# Shaping an antibody interface against KhpA

Our target is KhpA, an RNA-binding protein from Candidatus Hydrogenedentes. The site we are looking at combines helical surface, the edge of a beta sheet and nearby loops.

The target sequence, possibly a single domain of the protein: MIPAAELVDFVVRRLVHHEDELRLETVEEEDGGVIRLTMNQEDVGRVIGRNGRTIKALRTLVSTAAGGSEKAVRVEVAE

The binder is an antibody Fv with a heavy chain (HC) and a light chain (LC), starting as: VH: QVQLQQPGAELVKPGASVKLSCKASGYTGNYYYFHWVKQRPGHGLEWIGEILLSDGETNYNEKIQKKATLTADKSSSTAFMQLSSLTSEDSAVYYCARNLFGNGFKVWGAGTTVTVSS VL: DILLTQSPAILSVSPGERVSFSCRASQSIGRDLHWYQQRTNGSPRLLIKYASSLESGIPSRFSGSGSGTDFTLSINSVESEDIANYYCQQTEDYPLTFGSGTKLEIK

Folding the sequences together gives this model.
């Protein structure tokens, strides 16, 4: 959990232009954790990437960093 | 907060084309995908395709004939779907919906009922 | 294409009973499975996102579980307003697909 959230924070801060508006929230659920990102609307495309390539890569890194734990940790961009 | 506005009904003749609209109102961003979903009477939901508002990038359900063409107008936050060469199989309710990549569809329009009458 | 198989086609239960809806994917989709309610003459409404996360504004009697290929939506105490069709949907891979639906009836 903690390493995954730190990884996401590190990566996303290098992608966004408005770091001061980036908010990362960790939420525990029965099946695992959620790392929820809120950001300036202009940065959403930078985090998602074309055809979702960037957010998919981030989600893969998070799942790998979790070490295949029993409960999944997922990344969500808040709507 | 966000609403998707669709016209309620379209009556069209076989062989014609129709262009359906989906206008987002309220808070709108440019990085949302607009999806189109078909539902024939007594049938389930069938995903037609999506368009990214910011650059017009599209993905289509390849199993559905090349019946639909998706476009968008970024300045008016409106997505469009043109259906061509209409037949009775195209009579359905057509929903638009919106998400960020990979999410469930949180916001849905009320749907446009297309009736293709012989 | 990823096929989502929902069973049974019709669930008929009494008010207050617990009911479960099954959705099975033809290949692993992780947790990229969402559940929708559609009442007669209504638009689909998102209930559960990412297999188990309750959407804001949805009553807590709804819950979801599963990962991989086998997913379940549950209502722990069915109310008359829950009469509807229920659909699962995957967003793991293109084309996006919906299940065939399960109709919930109250008897």
């Amino acid at each position: 959990m903690i390493p995954a959230a730190e990884l996401v924070d590190f990566v996303v801060r290098r992608l966004v232009h408005h770091e001061d508006e980036l908010r990362l929230e960790t939420v525990e659920e029965e099946d695992g954790g959620v790392i929820r990102l809120t950001m300036n609307q202009e940065d959403v495309g930078r985090v998602i990437g074309r055809n979702g390539r960037t957010i998919k890569a981030l989600r893969t890194l998070v799942s790998t960093a979790a070490g295949g734990s029993e409960k999944a940790v997922r990344v969500e961009v808040a709507e | 907060q966000v609403q998707l506005q669709q016209p309620g009904a379209e009556l069209v003749k076989p062989g014609a084309s129709v262009k359906l609209s989906c206008k987002a109102s309220g808070y709108t961003g440019n990085y949302y995908y607009f999806h189109w979903v078909k539902q024939r009477p007594g049938h389930g939901l069938e995903w037609i395709g999506e368009i990214l508002l910011s650059d017009g990038e599209t993905n289509y359900n390849e199993k559905i004939q090349k019946k639909a063409t998706l476009t968008a107008d970024k300045s008016s936050s409106t997505a469009f779907m043109q259906l061509s060469s209409l037949t009775s199989e195209d009579s359905a309710v057509y929903y638009c919906a919106r998400n960020l990549f990979g999410n469930g569809f949180k916001v849905w329009g009320a749907g446009t009922t297309v009736t293709v009458s012989s | 294409d990823i096929l989502l198989t929902q069973s049974p086609a019709i669930l008929s239960v009494s008010p207050g009973e617990r009911v479960s809806f099954s959705c099975r994917a033809s290949q692993s989709i992780g947790r990229d499975l969402h559940w929708y309610q559609q009442r007669t003459n209504g638009s689909p409404r998102l209930l559960i996102k990412y297999a188990s996360s309750l959407e804001s504004g949805i009553p807590s009697r709804f819950s979801g579980s599963g990962s991989g290929t086998d997913f379940t939506l549950s209502i722990n105490s069915v109310e008359s307003e829950d009469i509807a069709n229920y659909y699962c949907q995957q967003t793991e891979d293109y084309p996006l697909t919906f299940g065939s639906g399960t109709k919930l009836e109250i008897k």

Numbering runs sequentially along each chain, and residues without HC or LC belong to the target. Every structure and binding effect here is computed, and none has been tested at the bench. At each step, we make swaps in the best design so far, which we call the template.

## 1. HC Y27N/Y31S and LC S52D

This combination scores below the starting design. Beforehand, HC Tyr31 in CDR-H1 rests on helical Val44 and Gly45, HC Tyr27 grazes Gln41, and LC Ser52 in CDR-L2 hydrogen-bonds to Asp31. The variant has no reliable pose. Lost aromatic surface or repulsion between aspartates could be responsible, but we cannot separate them. We keep the starting design.

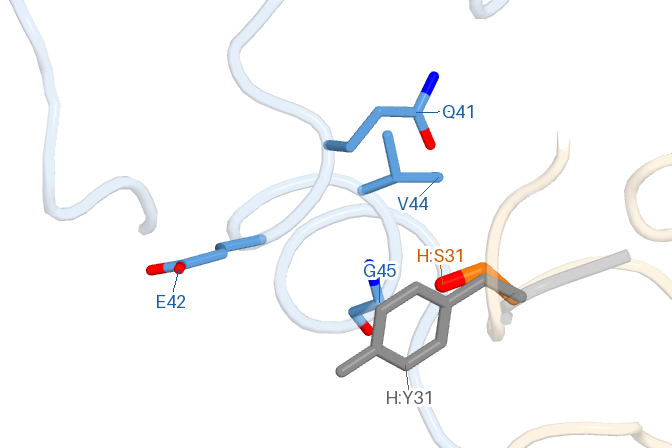
HC Y31S near Gln41, Val44 and Gly45, with the old side chain gray, the new one orange and target residues blue. Dashes in these pictures mark polar contacts in a single prediction; the text counts only contacts that most of the models share.

## 2. HC Y31F/K106H and LC R31Y

Here the score is essentially unchanged. HC Phe31 preserves the packing on Val44 and Gly45, while HC His106 in CDR-H3 hydrogen-bonds to Glu79, which the lysine only brushed. In CDR-L1, LC Tyr31 gives up the arginine's salt bridge with Glu29 and lies against Ala72 and Arg74. The new contacts bring no net gain, so the template stays.

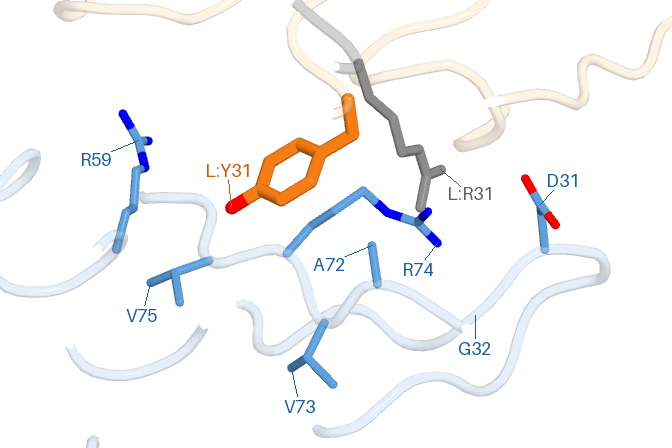
LC R31Y with target residues Asp31, Arg59, Ala72 and Arg74.

## 3. LC R31Y

On its own, this swap is predicted to improve binding. LC Arg31 pairs with Glu29 but also sits near the positive Arg74. Tyrosine removes that like-charge encounter and packs against Arg74, which plausibly outweighs the lost salt bridge. Elsewhere, LC Ser53 loses its hydrogen bond to Arg74, while HC Asn103 gains one to the Val77 backbone and LC Tyr50 gains one to Arg59.

This becomes our template. It also suggests that the HC swaps in step 2 together offset the benefit.

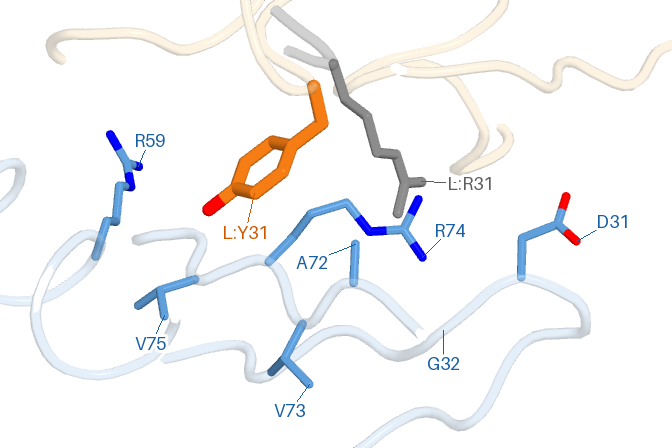
LC R31Y beside Arg59 and the target stretch from Ala72 to Val75.

## 4. HC E57L

The score hardly moves. In the template, this CDR-H2 glutamate only skims Asn51, and leucine does the same. With so little contact, charge seems to matter little, and we retain glutamate.

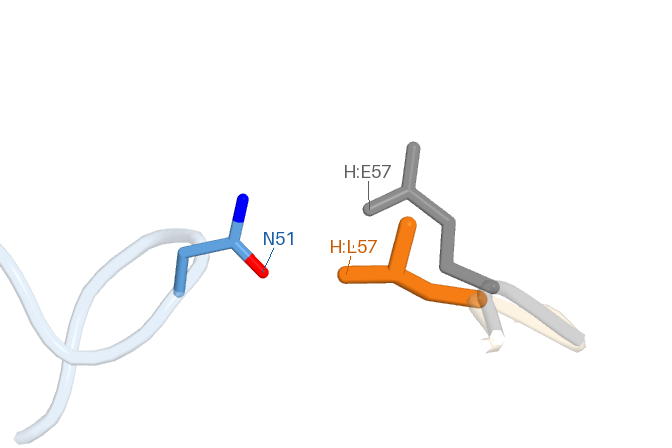
HC E57L next to target Asn51.

## 5. HC Y31L/Y32Q/F101L

This variant is predicted to bind far worse. In the template, HC Tyr31 covers Val44 and Gly45, HC Tyr32 meets Glu79, and HC Phe101 in CDR-H3 lies across Asn51, Gly52 and Lys56. With those rings gone, no dependable pose emerges. Their combined surface may be needed, though we cannot blame any single swap. The template stands.

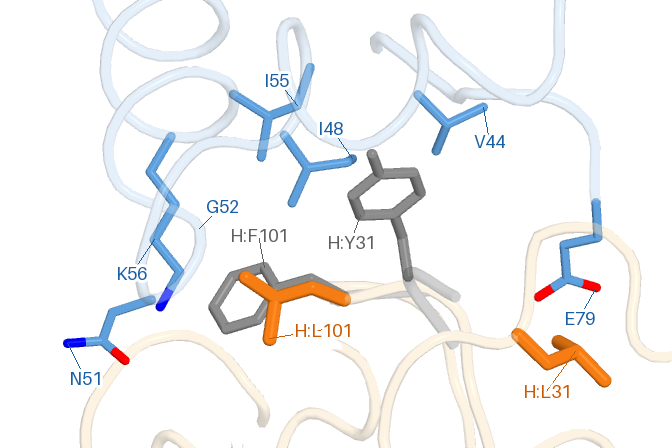
HC F101L and Y31L with Val44, Ile48, Asn51, Gly52 and Lys56.

## 6. HC N99D

We get about the same score as the template. This CDR-H3 asparagine has only marginal contact with Glu79, and aspartate puts a like charge near it. HC Leu100 loses its backbone hydrogen bond to Glu79, while HC Tyr31 gains packing on Ile48. These shifts may roughly cancel, and we leave the swap behind.

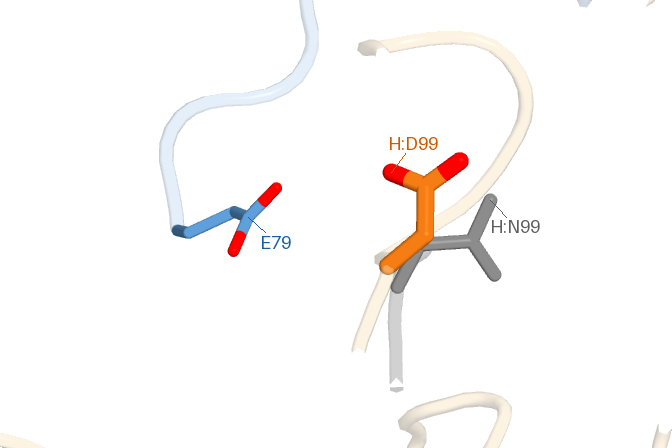
HC N99D near target Glu79.

## 7. HC Y33V and LC Y50W/S52D

Together, these swaps are computed to be strongly unfavorable. HC Tyr33 in CDR-H1 is only lightly touching Asn51, but the CDR-L2 residues are well engaged. LC Tyr50 hydrogen-bonds to Arg59 and packs on Arg74 and Glu76, and LC Ser52 hydrogen-bonds to Glu29 and Arg74.

The variant cannot be placed with confidence. Tryptophan lacks the tyrosine hydroxyl, and aspartate may repel Glu29. LC S52D also appears in step 1, but is not isolated in either case. We keep the template.

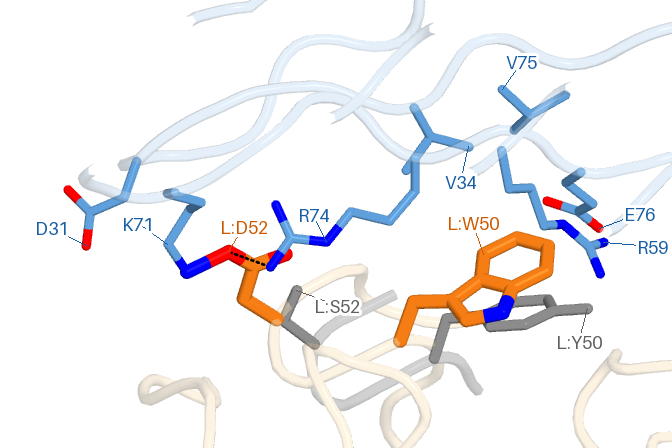
LC Y50W and S52D with target residues Asp31, Arg59, Arg74 and Glu76.

## 8. HC N103R and LC Y31R/D32E

This set scores far below the template. HC Asn103 in CDR-H3 hydrogen-bonds to the Val77 backbone and Glu79, LC Tyr31 rests on Arg74, and LC Asp32 has no consistent partner. After the swaps, the pose is unresolved. A long arginine may fit poorly at the strand edge, and we have also undone step 3. Nothing carries forward.

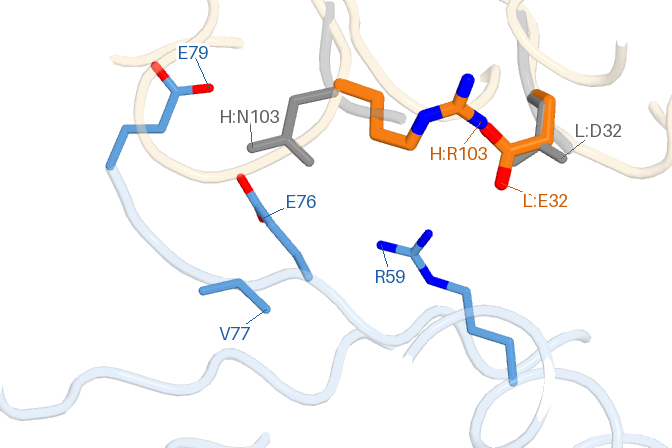
HC N103R and LC D32E, laid onto the earlier design's pose, with Arg59, Glu76, Val77 and Glu79.

## 9. HC F101N/N103D and LC Y94L

This variant is predicted to bind far better, and its pose shifts. Where HC Phe101 lay on Asn51, Gly52 and Lys56, HC Asn101 packs on Glu76, hydrogen-bonds to the Val77 backbone and uses its own backbone to bond with Arg59. HC Asp103 gives up the asparagine's hydrogen bonds and sits near the like-charged Glu76. In CDR-L3, LC Leu94 grazes Asn51, where tyrosine had no steady contact.

Notice what happens in CDR-H1. Contacts with Gln41 and Glu79 are lost, but HC Tyr31 reaches Ile48 and the Gly49 backbone, and HC Tyr33 bonds to the Asn51 backbone. The gain probably reflects this reseating as a whole, so the credit belongs to the combination. It is our new template.

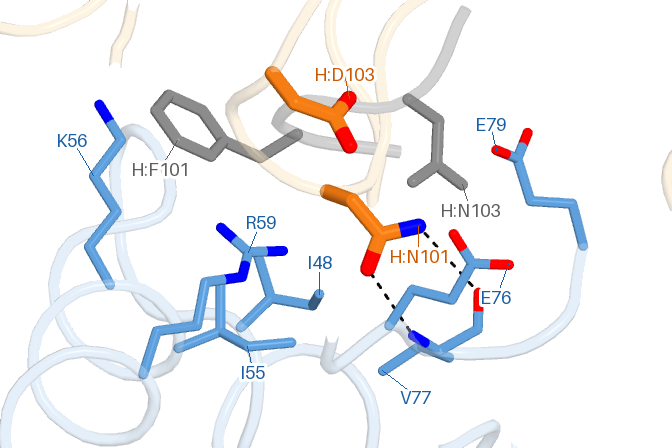
HC F101N and N103D with Lys56, Arg59, Glu76, Val77 and Glu79.

## 10. LC L94D

This swap is predicted to impair binding severely. Yet aspartate turns leucine's glancing contact into a hydrogen bond with Asn51 and adds a salt bridge with Arg53. Farther away, LC Leu54 loses its backbone hydrogen bond to Asp31. The contacts do not explain so large a drop, although stripping water from a carboxylate could contribute. Leucine stays.

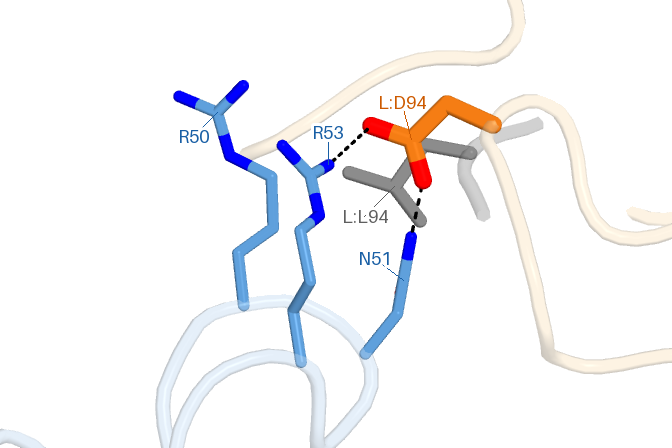
LC L94D near Arg50, Asn51 and Arg53, with the old binder laid onto the new pose.

## 11. HC Y33T

Threonine is inferior by the score. HC Tyr33 packs on Asn51 and hydrogen-bonds to its backbone, whereas threonine makes no lasting contact, presumably because it is too short. HC Asn59 gains a hydrogen bond to Asn51 as HC Glu50 loses one, which apparently does not compensate. We keep tyrosine.

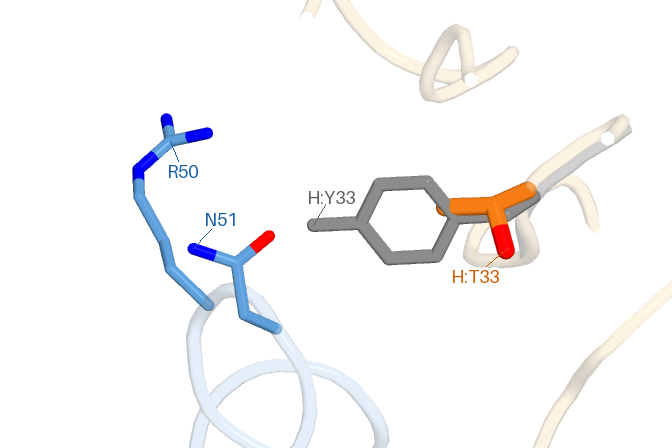
HC Y33T beside target Arg50 and Asn51.

## 12. HC R98K

Predicted binding is about the same. At the base of CDR-H3, both arginine and lysine form a salt bridge with Glu79, so either positive side chain seems to serve. The template retains arginine.

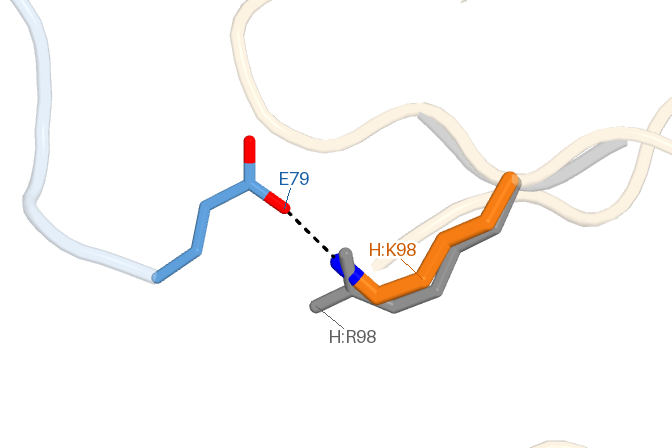
HC R98K with target Glu79.

## 13. LC Y31R

This reversal scores level with the template. In the shifted pose, LC Tyr31 packs on Lys71 and Ala72, and arginine merely brushes Ala72. Why the contrast with step 3? The position no longer contacts Arg74, so the earlier charge conflict has probably disappeared. Tyrosine remains.

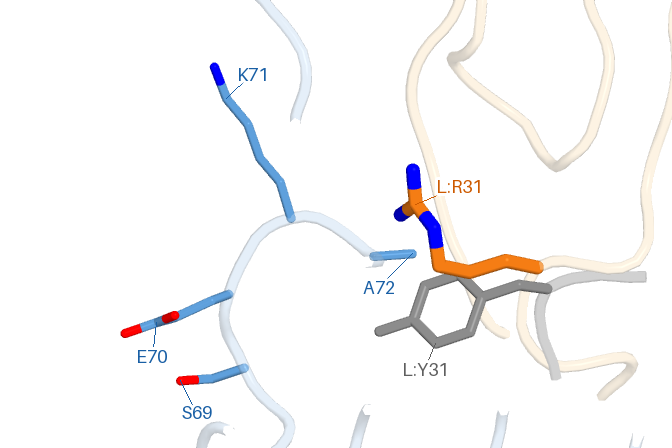
LC Y31R along the target loop from Ser69 to Ala72.

## 14. HC Y27W and LC Y31L/E92Y

These swaps leave the score largely unaltered. HC Trp27 and LC Leu31 make only faint contact with Glu79 and Ala72, respectively, where the tyrosines packed. LC position 92 in CDR-L3 skims Lys56 as either glutamate or tyrosine. These appear to be tolerant, peripheral positions, and the template holds.

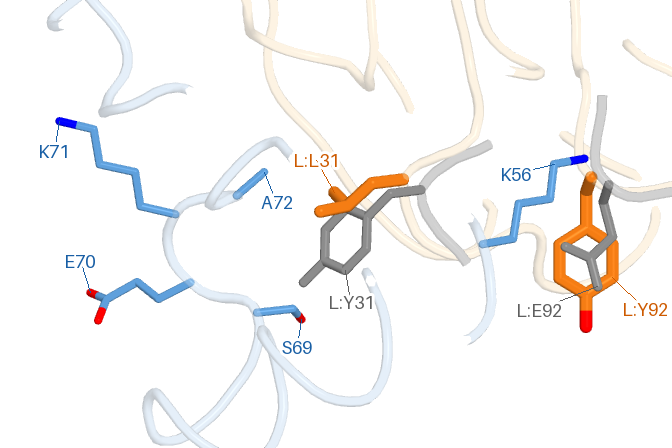
LC Y31L and E92Y with Lys56, Lys71 and Ala72.

## 15. HC L100M and LC S53W/T91G

This combination is computed to be favorable. HC Met100 in CDR-H3 keeps leucine's packing on Ile48, Val77 and Glu79, and LC Gly91 in CDR-L3 keeps threonine's backbone hydrogen bond to Lys56. In CDR-L2, LC Ser53 scarcely reaches Asp31 and Arg74, whereas tryptophan packs on Arg59, Ala72 and Arg74 and bonds to the Ala72 backbone.

Elsewhere, HC Asp103 gains a salt bridge with Arg59, HC Asn101 bonds to Glu79, and HC Tyr27 bonds to Gln41. A broad indole ring suits arginine side chains and is an appealing explanation, but it is not tested alone. We adopt the whole set.

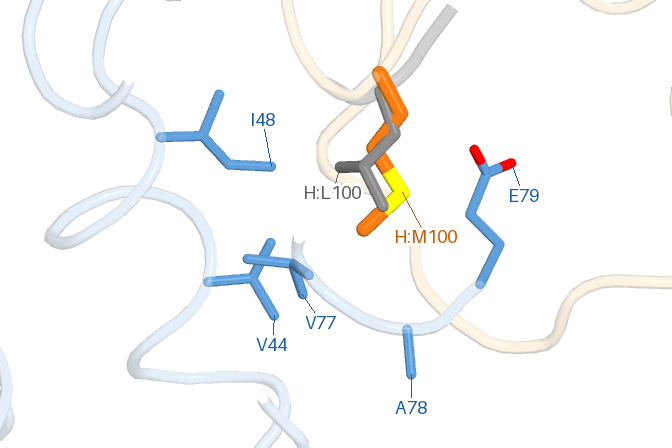
HC L100M with Val44, Ile48, Val77 and Glu79.

## What this target wants from a binder

The step 15 design is the best overall. It carries HC L100M/F101N/N103D and LC R31Y/S53W/T91G/Y94L, has a confidently modeled interface, and is predicted to bind far better than the start.

Its sequence: VH: QVQLQQPGAELVKPGASVKLSCKASGYTGNYYYFHWVKQRPGHGLEWIGEILLSDGETNYNEKIQKKATLTADKSSSTAFMQLSSLTSEDSAVYYCARNMNGDGFKVWGAGTTVTVSS VL: DILLTQSPAILSVSPGERVSFSCRASQSIGYDLHWYQQRTNGSPRLLIKYASWLESGIPSRFSGSGSGTDFTLSINSVESEDIANYYCQQGEDLPLTFGSGTKLEIK

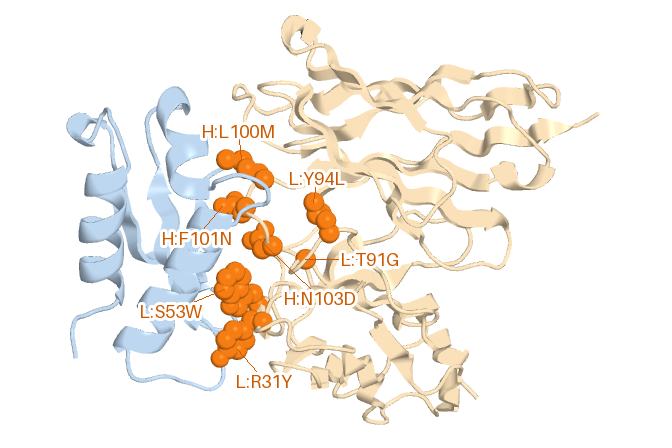
The final complex, with the target pale blue, the binder pale orange and side chains that differ from the start as orange spheres.

The predictions favor aromatic reach in CDR-H1, with HC Tyr31 over Val44, Gly45 and Ile48, and HC Tyr33 on Asn51. In CDR-H3, they favor a positive residue at HC 98 for Glu79, a hydrophobic one at HC 100 for Ile48 and Val77, and asparagine at HC 101 for the strand edge, accompanied by HC Asp103 beside Arg59.

Aromatics at LC 50 and 53 cover the surface around Arg59 and Ala72. Salt bridges complete the modeled interface, from HC Asp55 and Glu57 to Arg50 and from LC Asp32 to Lys56, though their individual worth in this pose is untested.

The predictions argue against shortening HC Tyr33, placing aspartate at LC 94, or putting arginine at LC 31 when it faces Arg74. More tentatively, they discourage removing several contacting rings at once or introducing LC Asp52. Finally, they favor judging each swap in its current pose, because the same exchange can matter in one and be neutral in another.